Q: How does a binder cover greasy side chains that lie right beside charged ones? That is the problem at this site on a response regulatory domain-containing protein from Actinomycetes.

The target sequence is: MGCQAARCLIVDDSAGFRDAARTMLLRAGAAVVDAVSNSAEALKSFAKLRPDITLVDIDLGVESGFDLAERLCRIGWSKPPAVILISSHAEQDFLELIDSSPAVGFLSKFDLTPCSIAELVCSQSDSLGHVNEPPGT

The starting minibinder, 73 residues long, is: SPAEEEALKRFSEHIAAKFMEADMLIRADPDRYDEMMPEIRRLIEKVKDEGDKRHLQELFALLAGAGEAARAQ

Predicted complex (target, then binder):
């Protein structure tokens, strides 16, 4: 749902993870997927691609993914991008930083699926007047 | 040490990529999914931090349940 026809950017310093995530998003129906390893490349690709969904690793080596997410969200197109923080570490290790981040949410790399991405993106775009109930209670 | 921290990060990222690949294969290539699930289990057993290992074991069980549910369909 959220990945279909989307333009996607992956920012992660692991080549293996970038390859797996690119494949996952393309199979989910993404129109374009770019994957880069650092903030400088991410800013260039973000400006050129204007992605609908951007996955940002919290740990970019010497750089902070939290800082990058703030910079990307400040760029501010008329259609706001969904910036999602990702990590191989547990969410509870970063709760304060996640809560203060303008990113739409956080996903463990172990739970990064088209469904989990779509849930974050949809919850942000459908924030008022909607009751999120599971079907078939 | 920095070298050890980098190695642990790379190992965690390898496991994450395997989870992602297996999830993509549940319906698309069930035979390949079946091959990957024992490999993922073995990788999780090598995780040194007991809290991390337990968390990954819980995620593995959810993935395995998804595979069983998909086959029932």
């Amino acid at each position: 749902m959220g990945c279909q026809a989307a333009r996607c950017l992956i920012v992660d310093d692991s080549a293996g993870f970038r390859d797996a995530a690119r494949t996952m998003l393309l199979r989910a129906g993404a129109a374009v997927v770019d994957a880069v390893s650092n903030s400088a490349e991410a800013l260039k690709s973000f400006a050129k691609l204007r992605p609908d969904i951007t996955l940002v690793d919290i740990d970019l080596g010497v750089e902070s993914g939290f800082d990058l997410a703030e910079r990307l969200c400040r760029i501010g197109w008329s259609k706001p991008p969904a910036v999602i923080l990702i990590s191989s570490h547990a969410e509870q290790d970063f709760l304060e930083l996640i809560d203060s981040s303008p990113a739409v949410g956080f996903l463990s790399k172990f739970d990064l699926t088209p469904c989990s991405i779509a849930e974050l993106v949809c919850s942000q775009s459908d924030s008022l007047g909607h009751v999120n109930e599971p079907p078939g209670t | 040490s920095p070298a050890e921290e980098e190695a642990l990060k790379r190992f965690s990222e390898h496991i994450a990529a395997k989870f992602m690949e297996a999830d993509m294969l549940i319906r698309a290539d069930p035979d390949r999914y079946d091959e990957m699930m024992p490999e993922i289990r073995r990788l999780i057993e090598k995780v040194k931090d007991e809290g991390d290992k337990r968390h990954l074991q819980e995620l593995f069980a959810l993935l395995a349940g998804a595979g069983e549910a998909a086959r029932a369909q």

A: It has to balance burying nonpolar surface against the cost of stripping water from charges. All structures and binding effects here are predicted by computation, not measured at the bench.

Q: Binder E13, in helix 1, hydrogen-bonds to target S14 and forms a salt bridge with K109, close to the target's D12, D13 and D57. Is E13->Y good or bad for binding?

A: Bad, by prediction, so the start remains the working design. The mutant cannot be placed reliably on the target; perhaps the ring is too bulky.

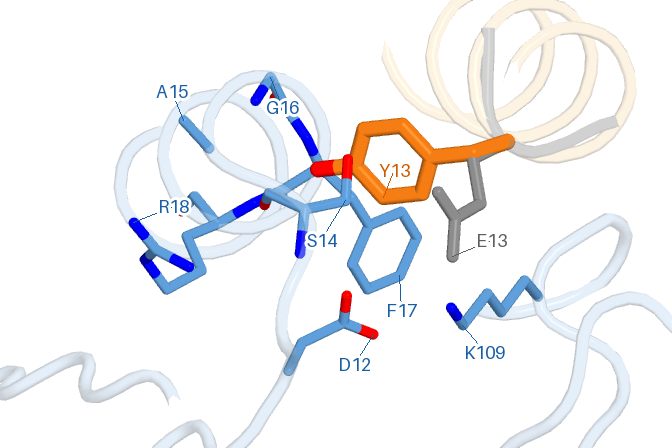
E13->Y overlaid on the earlier pose near target S14 and K109, with the old side chain gray, the new orange and target residues blue. These views use one predicted model apiece and draw its polar contacts as dashes; some don't hold up in repeat predictions, and the text doesn't count them.

Q: Could E13->N, at that same spot by target S14 and K109, cost the binder some grip?

A: No, the predicted grip tightens greatly, and the working design takes N13. It rests against target S14 and hydrogen-bonds to K109. A short, neutral amide probably escapes repulsion from the aspartates while still engaging the lysine.

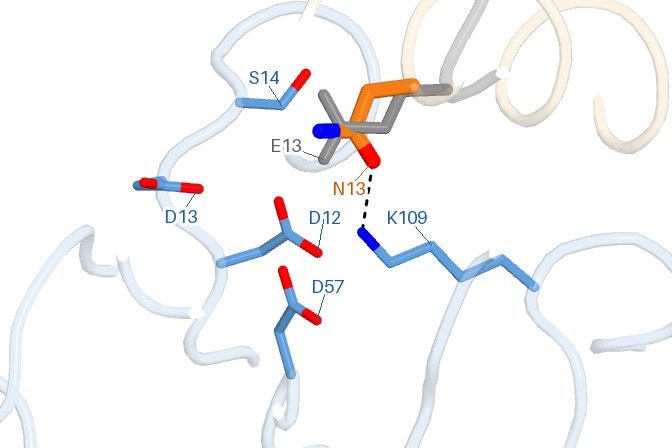
E13->N beside target D12, D13, S14, D57 and K109.

Q: Binder M20, in helix 1, nestles among target F17, A20, A21, M24 and L112. Would one expect M20->V to bind less well than the working design?

A: Yes, much weaker binding is expected. No dependable pose emerges, but valine may be too short to anchor this version of the binder.

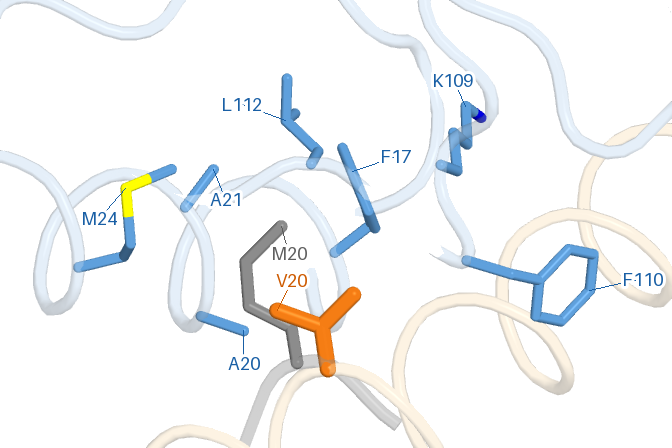
M20->V overlaid on the earlier pose, among target F17, A20, M24 and L112.

Q: Is M20->E, in that same nonpolar patch, a stronger or weaker binder?

A: Far weaker in the predictions, so M20 stays. The placement is again uncertain; burying a carboxylate there is probably costly.

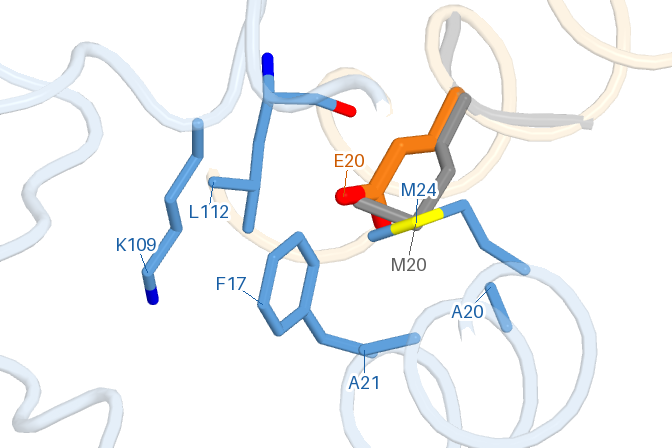
M20->E overlaid on the earlier pose, facing target F17, A21 and M24.

Q: Binder N13 touches target S14 and K109. Does N13->Q cost us anything?

A: Yes, a great deal of predicted binding. Glutamine hydrogen-bonds to target S14 but loses K109, suggesting that one extra carbon puts the amide out of position.

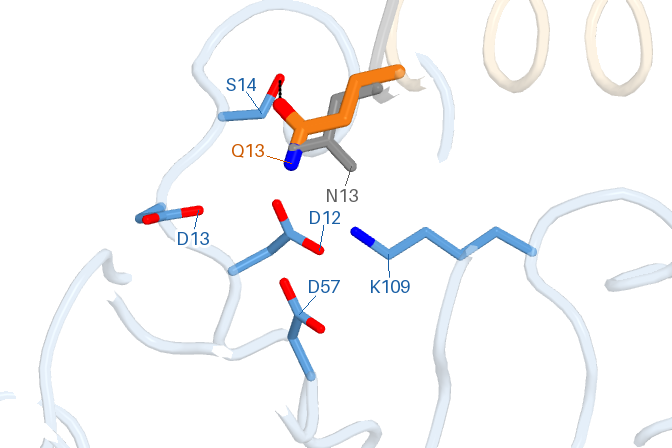
N13->Q near target D13, S14 and K109.

Q: Binder A17, in helix 1, only grazes target G16, F17 and A20. Good or bad for binding: A17->L?

A: Very bad, as modelled. Leucine merely brushes target G16 and A20, while binder D23 picks up target T113. The added bulk may shift the helix.

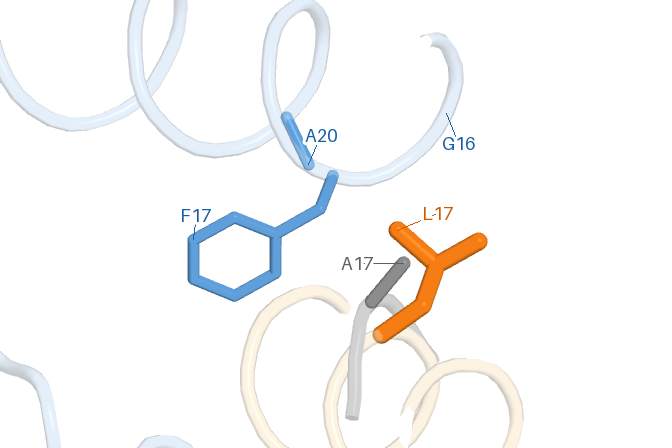
A17->L opposite target G16, F17 and A20.

Q: Binder H55, in helix 3, has no consistent partner on the target. Could H55->M loosen the grip?

A: Yes, the computed grip loosens sharply, so H55 stays. Methionine finds no consistent partner either, and the contacts leave the loss unexplained.

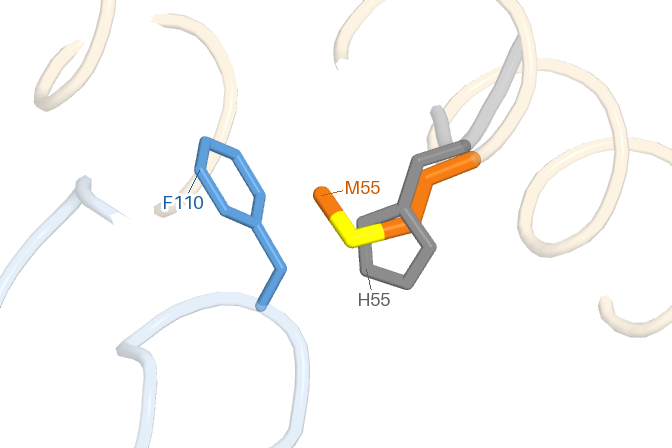
H55->M near target F110, with the old binder laid onto the new pose.

Q: Binder M24, in helix 1, lies against the target's T23 and M24. Would one anticipate poorer binding from M24->Y?

A: No, one would anticipate better binding, and Y24 joins the working design. It leans on target R27, which also gains a salt bridge with binder E21. Aromatic rings pair well with arginine, and this one may steady it for the bridge.

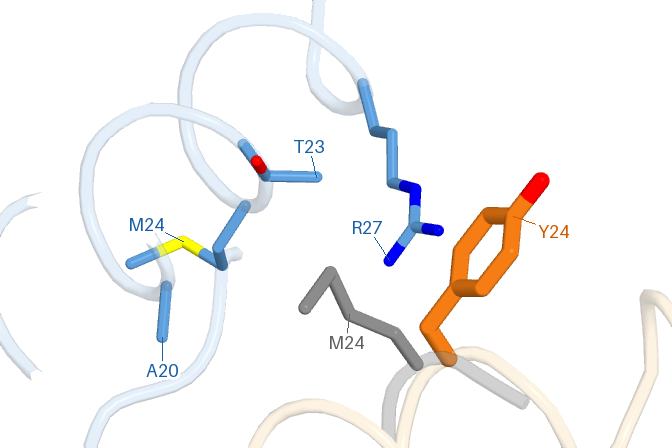
M24->Y beside target T23, M24 and R27.

Q: Binder L56, in helix 3, touches target F110. Is the L56->I mutant stronger or weaker than the working design?

A: Stronger, by prediction, and I56 is carried forward. It still meets target F110. Binder D52 now hydrogen-bonds to target H89, and binder H55 touches that histidine and hydrogen-bonds to target S108, although binder M20 loses target L112. Branching nearer the backbone may seat helix 3 more favorably.

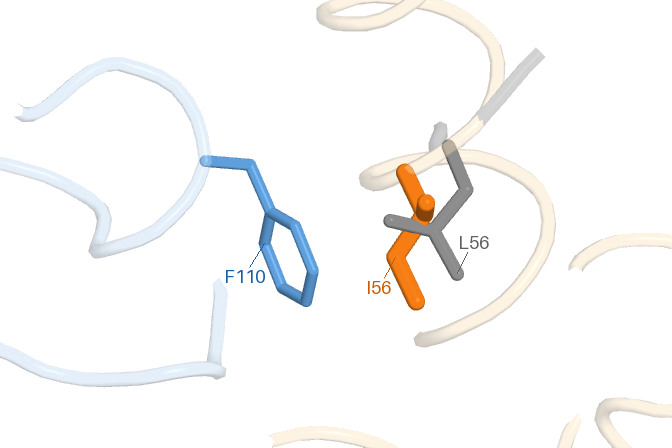
L56->I against target F110.

Q: Binder Y24 rests on target R27. Does reverting it, Y24->M, cost us anything?

A: Yes, much predicted binding is lost. Methionine touches target T23, M24 and R27, and binder M20 regains target L112. But the binder's E21 salt bridge goes, as do contacts from N13 to target F17 and from H55 to target H89. Tyrosine seems to support the wider interface.

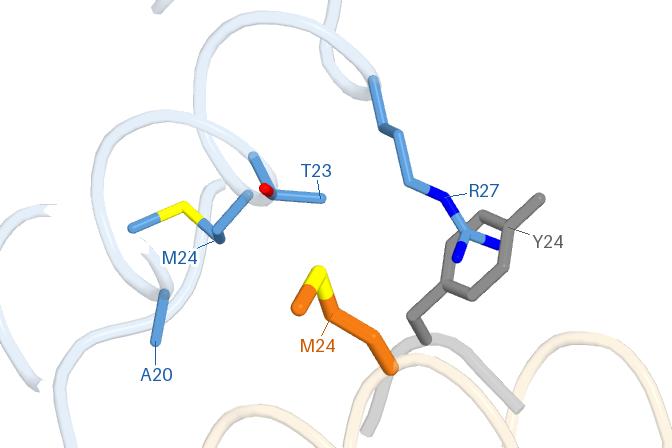
Y24->M beside target T23, M24 and R27.

Q: Binder L59, in helix 3, lies against target F110 and D111. Is L59->K good or bad?

A: Neither, the predictions say, so L59 stays. Lysine keeps both contacts and adds a salt bridge to target D111, whose benefit may be offset by the cost of shedding water.

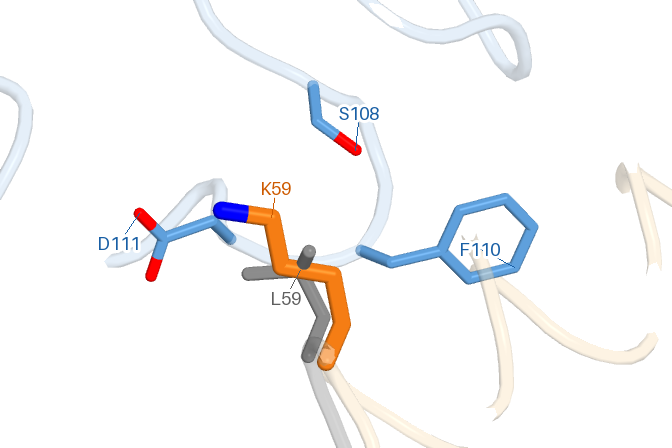
L59->K near target F110 and D111.

Q: Binder H55 now touches target H89 and A90 and hydrogen-bonds to S108. Could H55->Y cost some grip?

A: No, the modelled grip stays about as before, and H55 is retained. Tyrosine keeps those contacts and reaches target F110, while binder D52 loses its bond to target H89. Gain and loss may cancel.

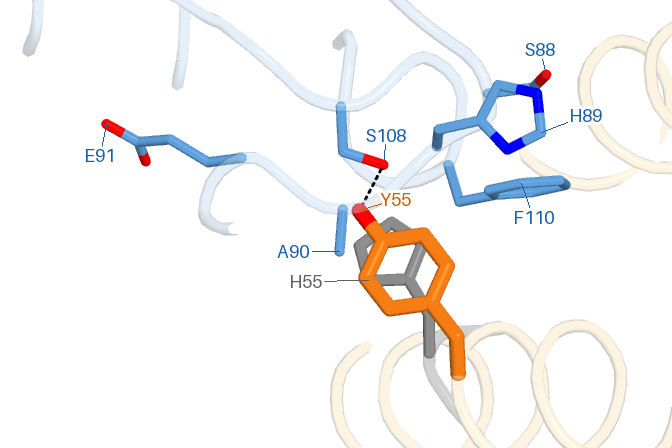
H55->Y among target H89, A90, S108 and F110.

Q: Would one expect weaker binding from L59->V, shortening the side chain against target F110 and D111?

A: No, comparable binding is expected, and the working design is unchanged. Valine reaches both residues, though binder H55 slips off target H89. Position 59 appears tolerant.

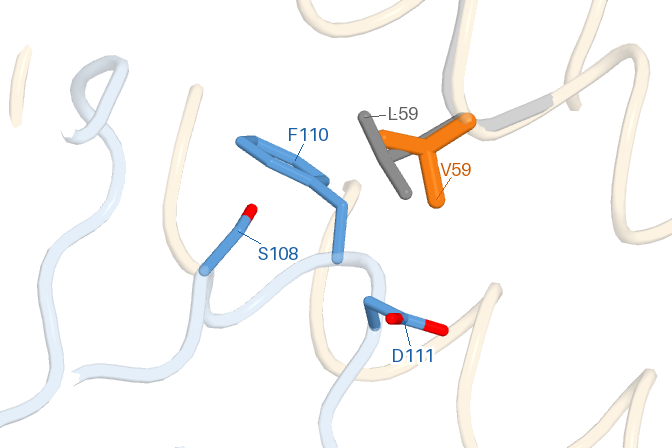
L59->V near target F110 and D111.

Q: Binder A16, in helix 1, sits against target F17, K109 and F110. Does A16->Q make a stronger or weaker binder?

A: A much weaker one, as computed. No trustworthy pose is found, possibly because glutamine cannot fit where a methyl group sits.

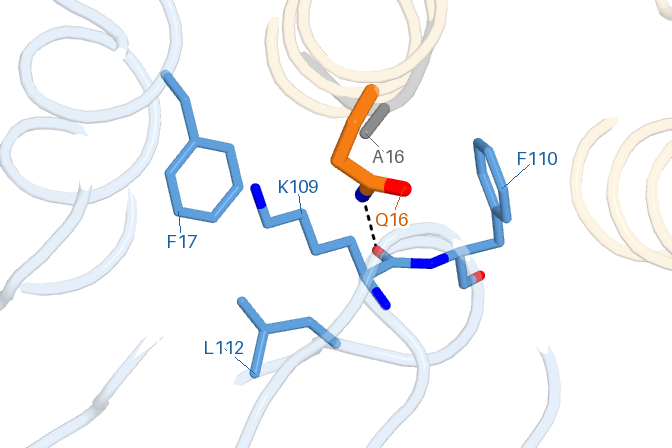
A16->Q among target F17, K109 and F110.

Q: Y24->F removes the hydroxyl from the binder ring lying on target R27. Is there a cost?

A: Yes, predicted binding falls steeply. The ring still meets target R27, but binder D52 and H55 lose their links to target H89, and H55 its bond to target S108. The hydroxyl seems to matter, though its local contacts do not show why.

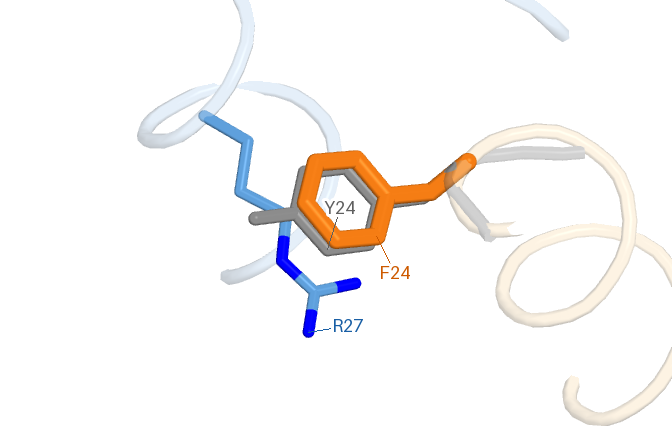
Y24->F against target R27.

Q: Binder E21, in helix 1, forms the salt bridge with target R27. Good or bad: E21->W?

A: Very bad, by prediction, with no reliable bound arrangement. Losing the charge pair and adding a bulky ring could both contribute.

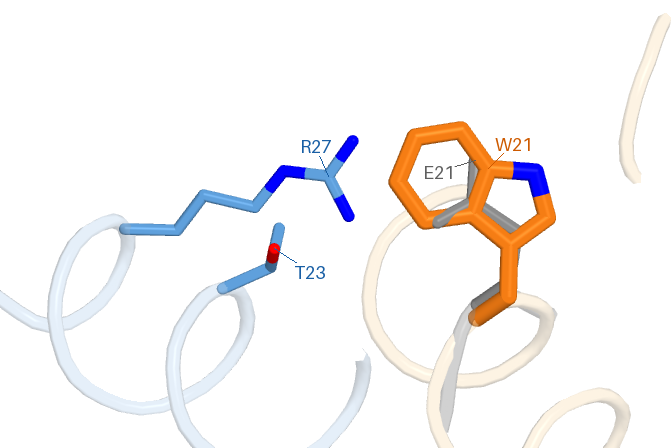
E21->W overlaid on the earlier pose, near target T23 and R27.

Q: Binder M20 now touches target F17, A20, A21 and M24. Could M20->V cost this working design some grip?

A: No, the predicted grip is about the same, and M20 is kept. Valine reaches only target A20 and M24, and binder N13 loses target F17. The contrast with the earlier M20->V mutant suggests that, with Y24 and I56 present, the binder depends less on methionine's reach.

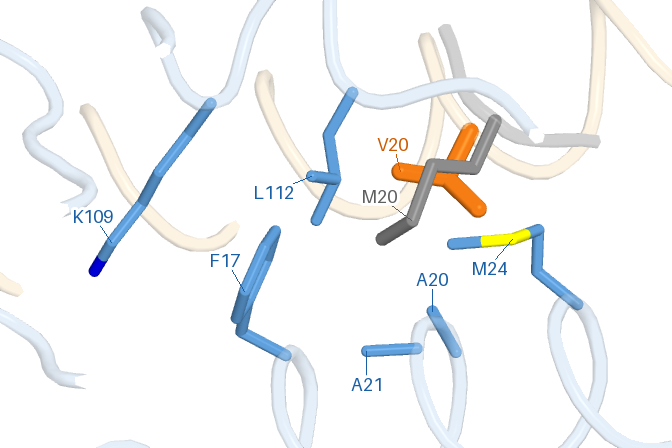
M20->V among target F17, A20, A21 and M24.

Q: Which design comes out best overall?

A: The one carrying the mutations E13->N/M24->Y/L56->I. It is predicted to bind far better than the start, with a confidently modelled interface.

Its sequence is: SPAEEEALKRFSNHIAAKFMEADYLIRADPDRYDEMMPEIRRLIEKVKDEGDKRHIQELFALLAGAGEAARAQ

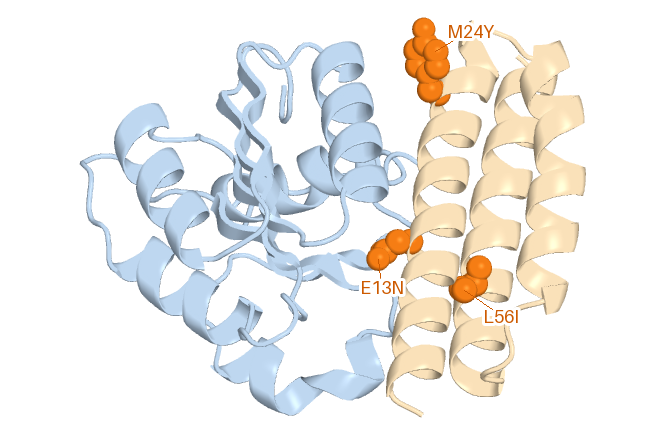
The final complex, with the target pale blue, the binder pale orange and the side chains changed by E13->N/M24->Y/L56->I as orange spheres.

Q: What does this target want from a binder?

A: On binder helix 1, the predictions favor a short, neutral amide at 13 beside target K109, small residues at 16 and 17, and a nonpolar side chain at 20, most dependably methionine. They also favor binder E21 and Y24 together at target R27. On helix 3, they prefer isoleucine at 56 against target F110 and accept a hydrogen-bonding ring, histidine or tyrosine, at 55. Position 59 takes leucine, valine or lysine. Binder K9 pairs with target D13 and D59, and binder I15 and F19 help cover target F110, but no mutant tests these.

The predictions argue against a longer or acidic side chain at binder position 13, added bulk at 16 or 17, glutamate at 20, tryptophan at 21, methionine or phenylalanine at 24, and methionine at 55.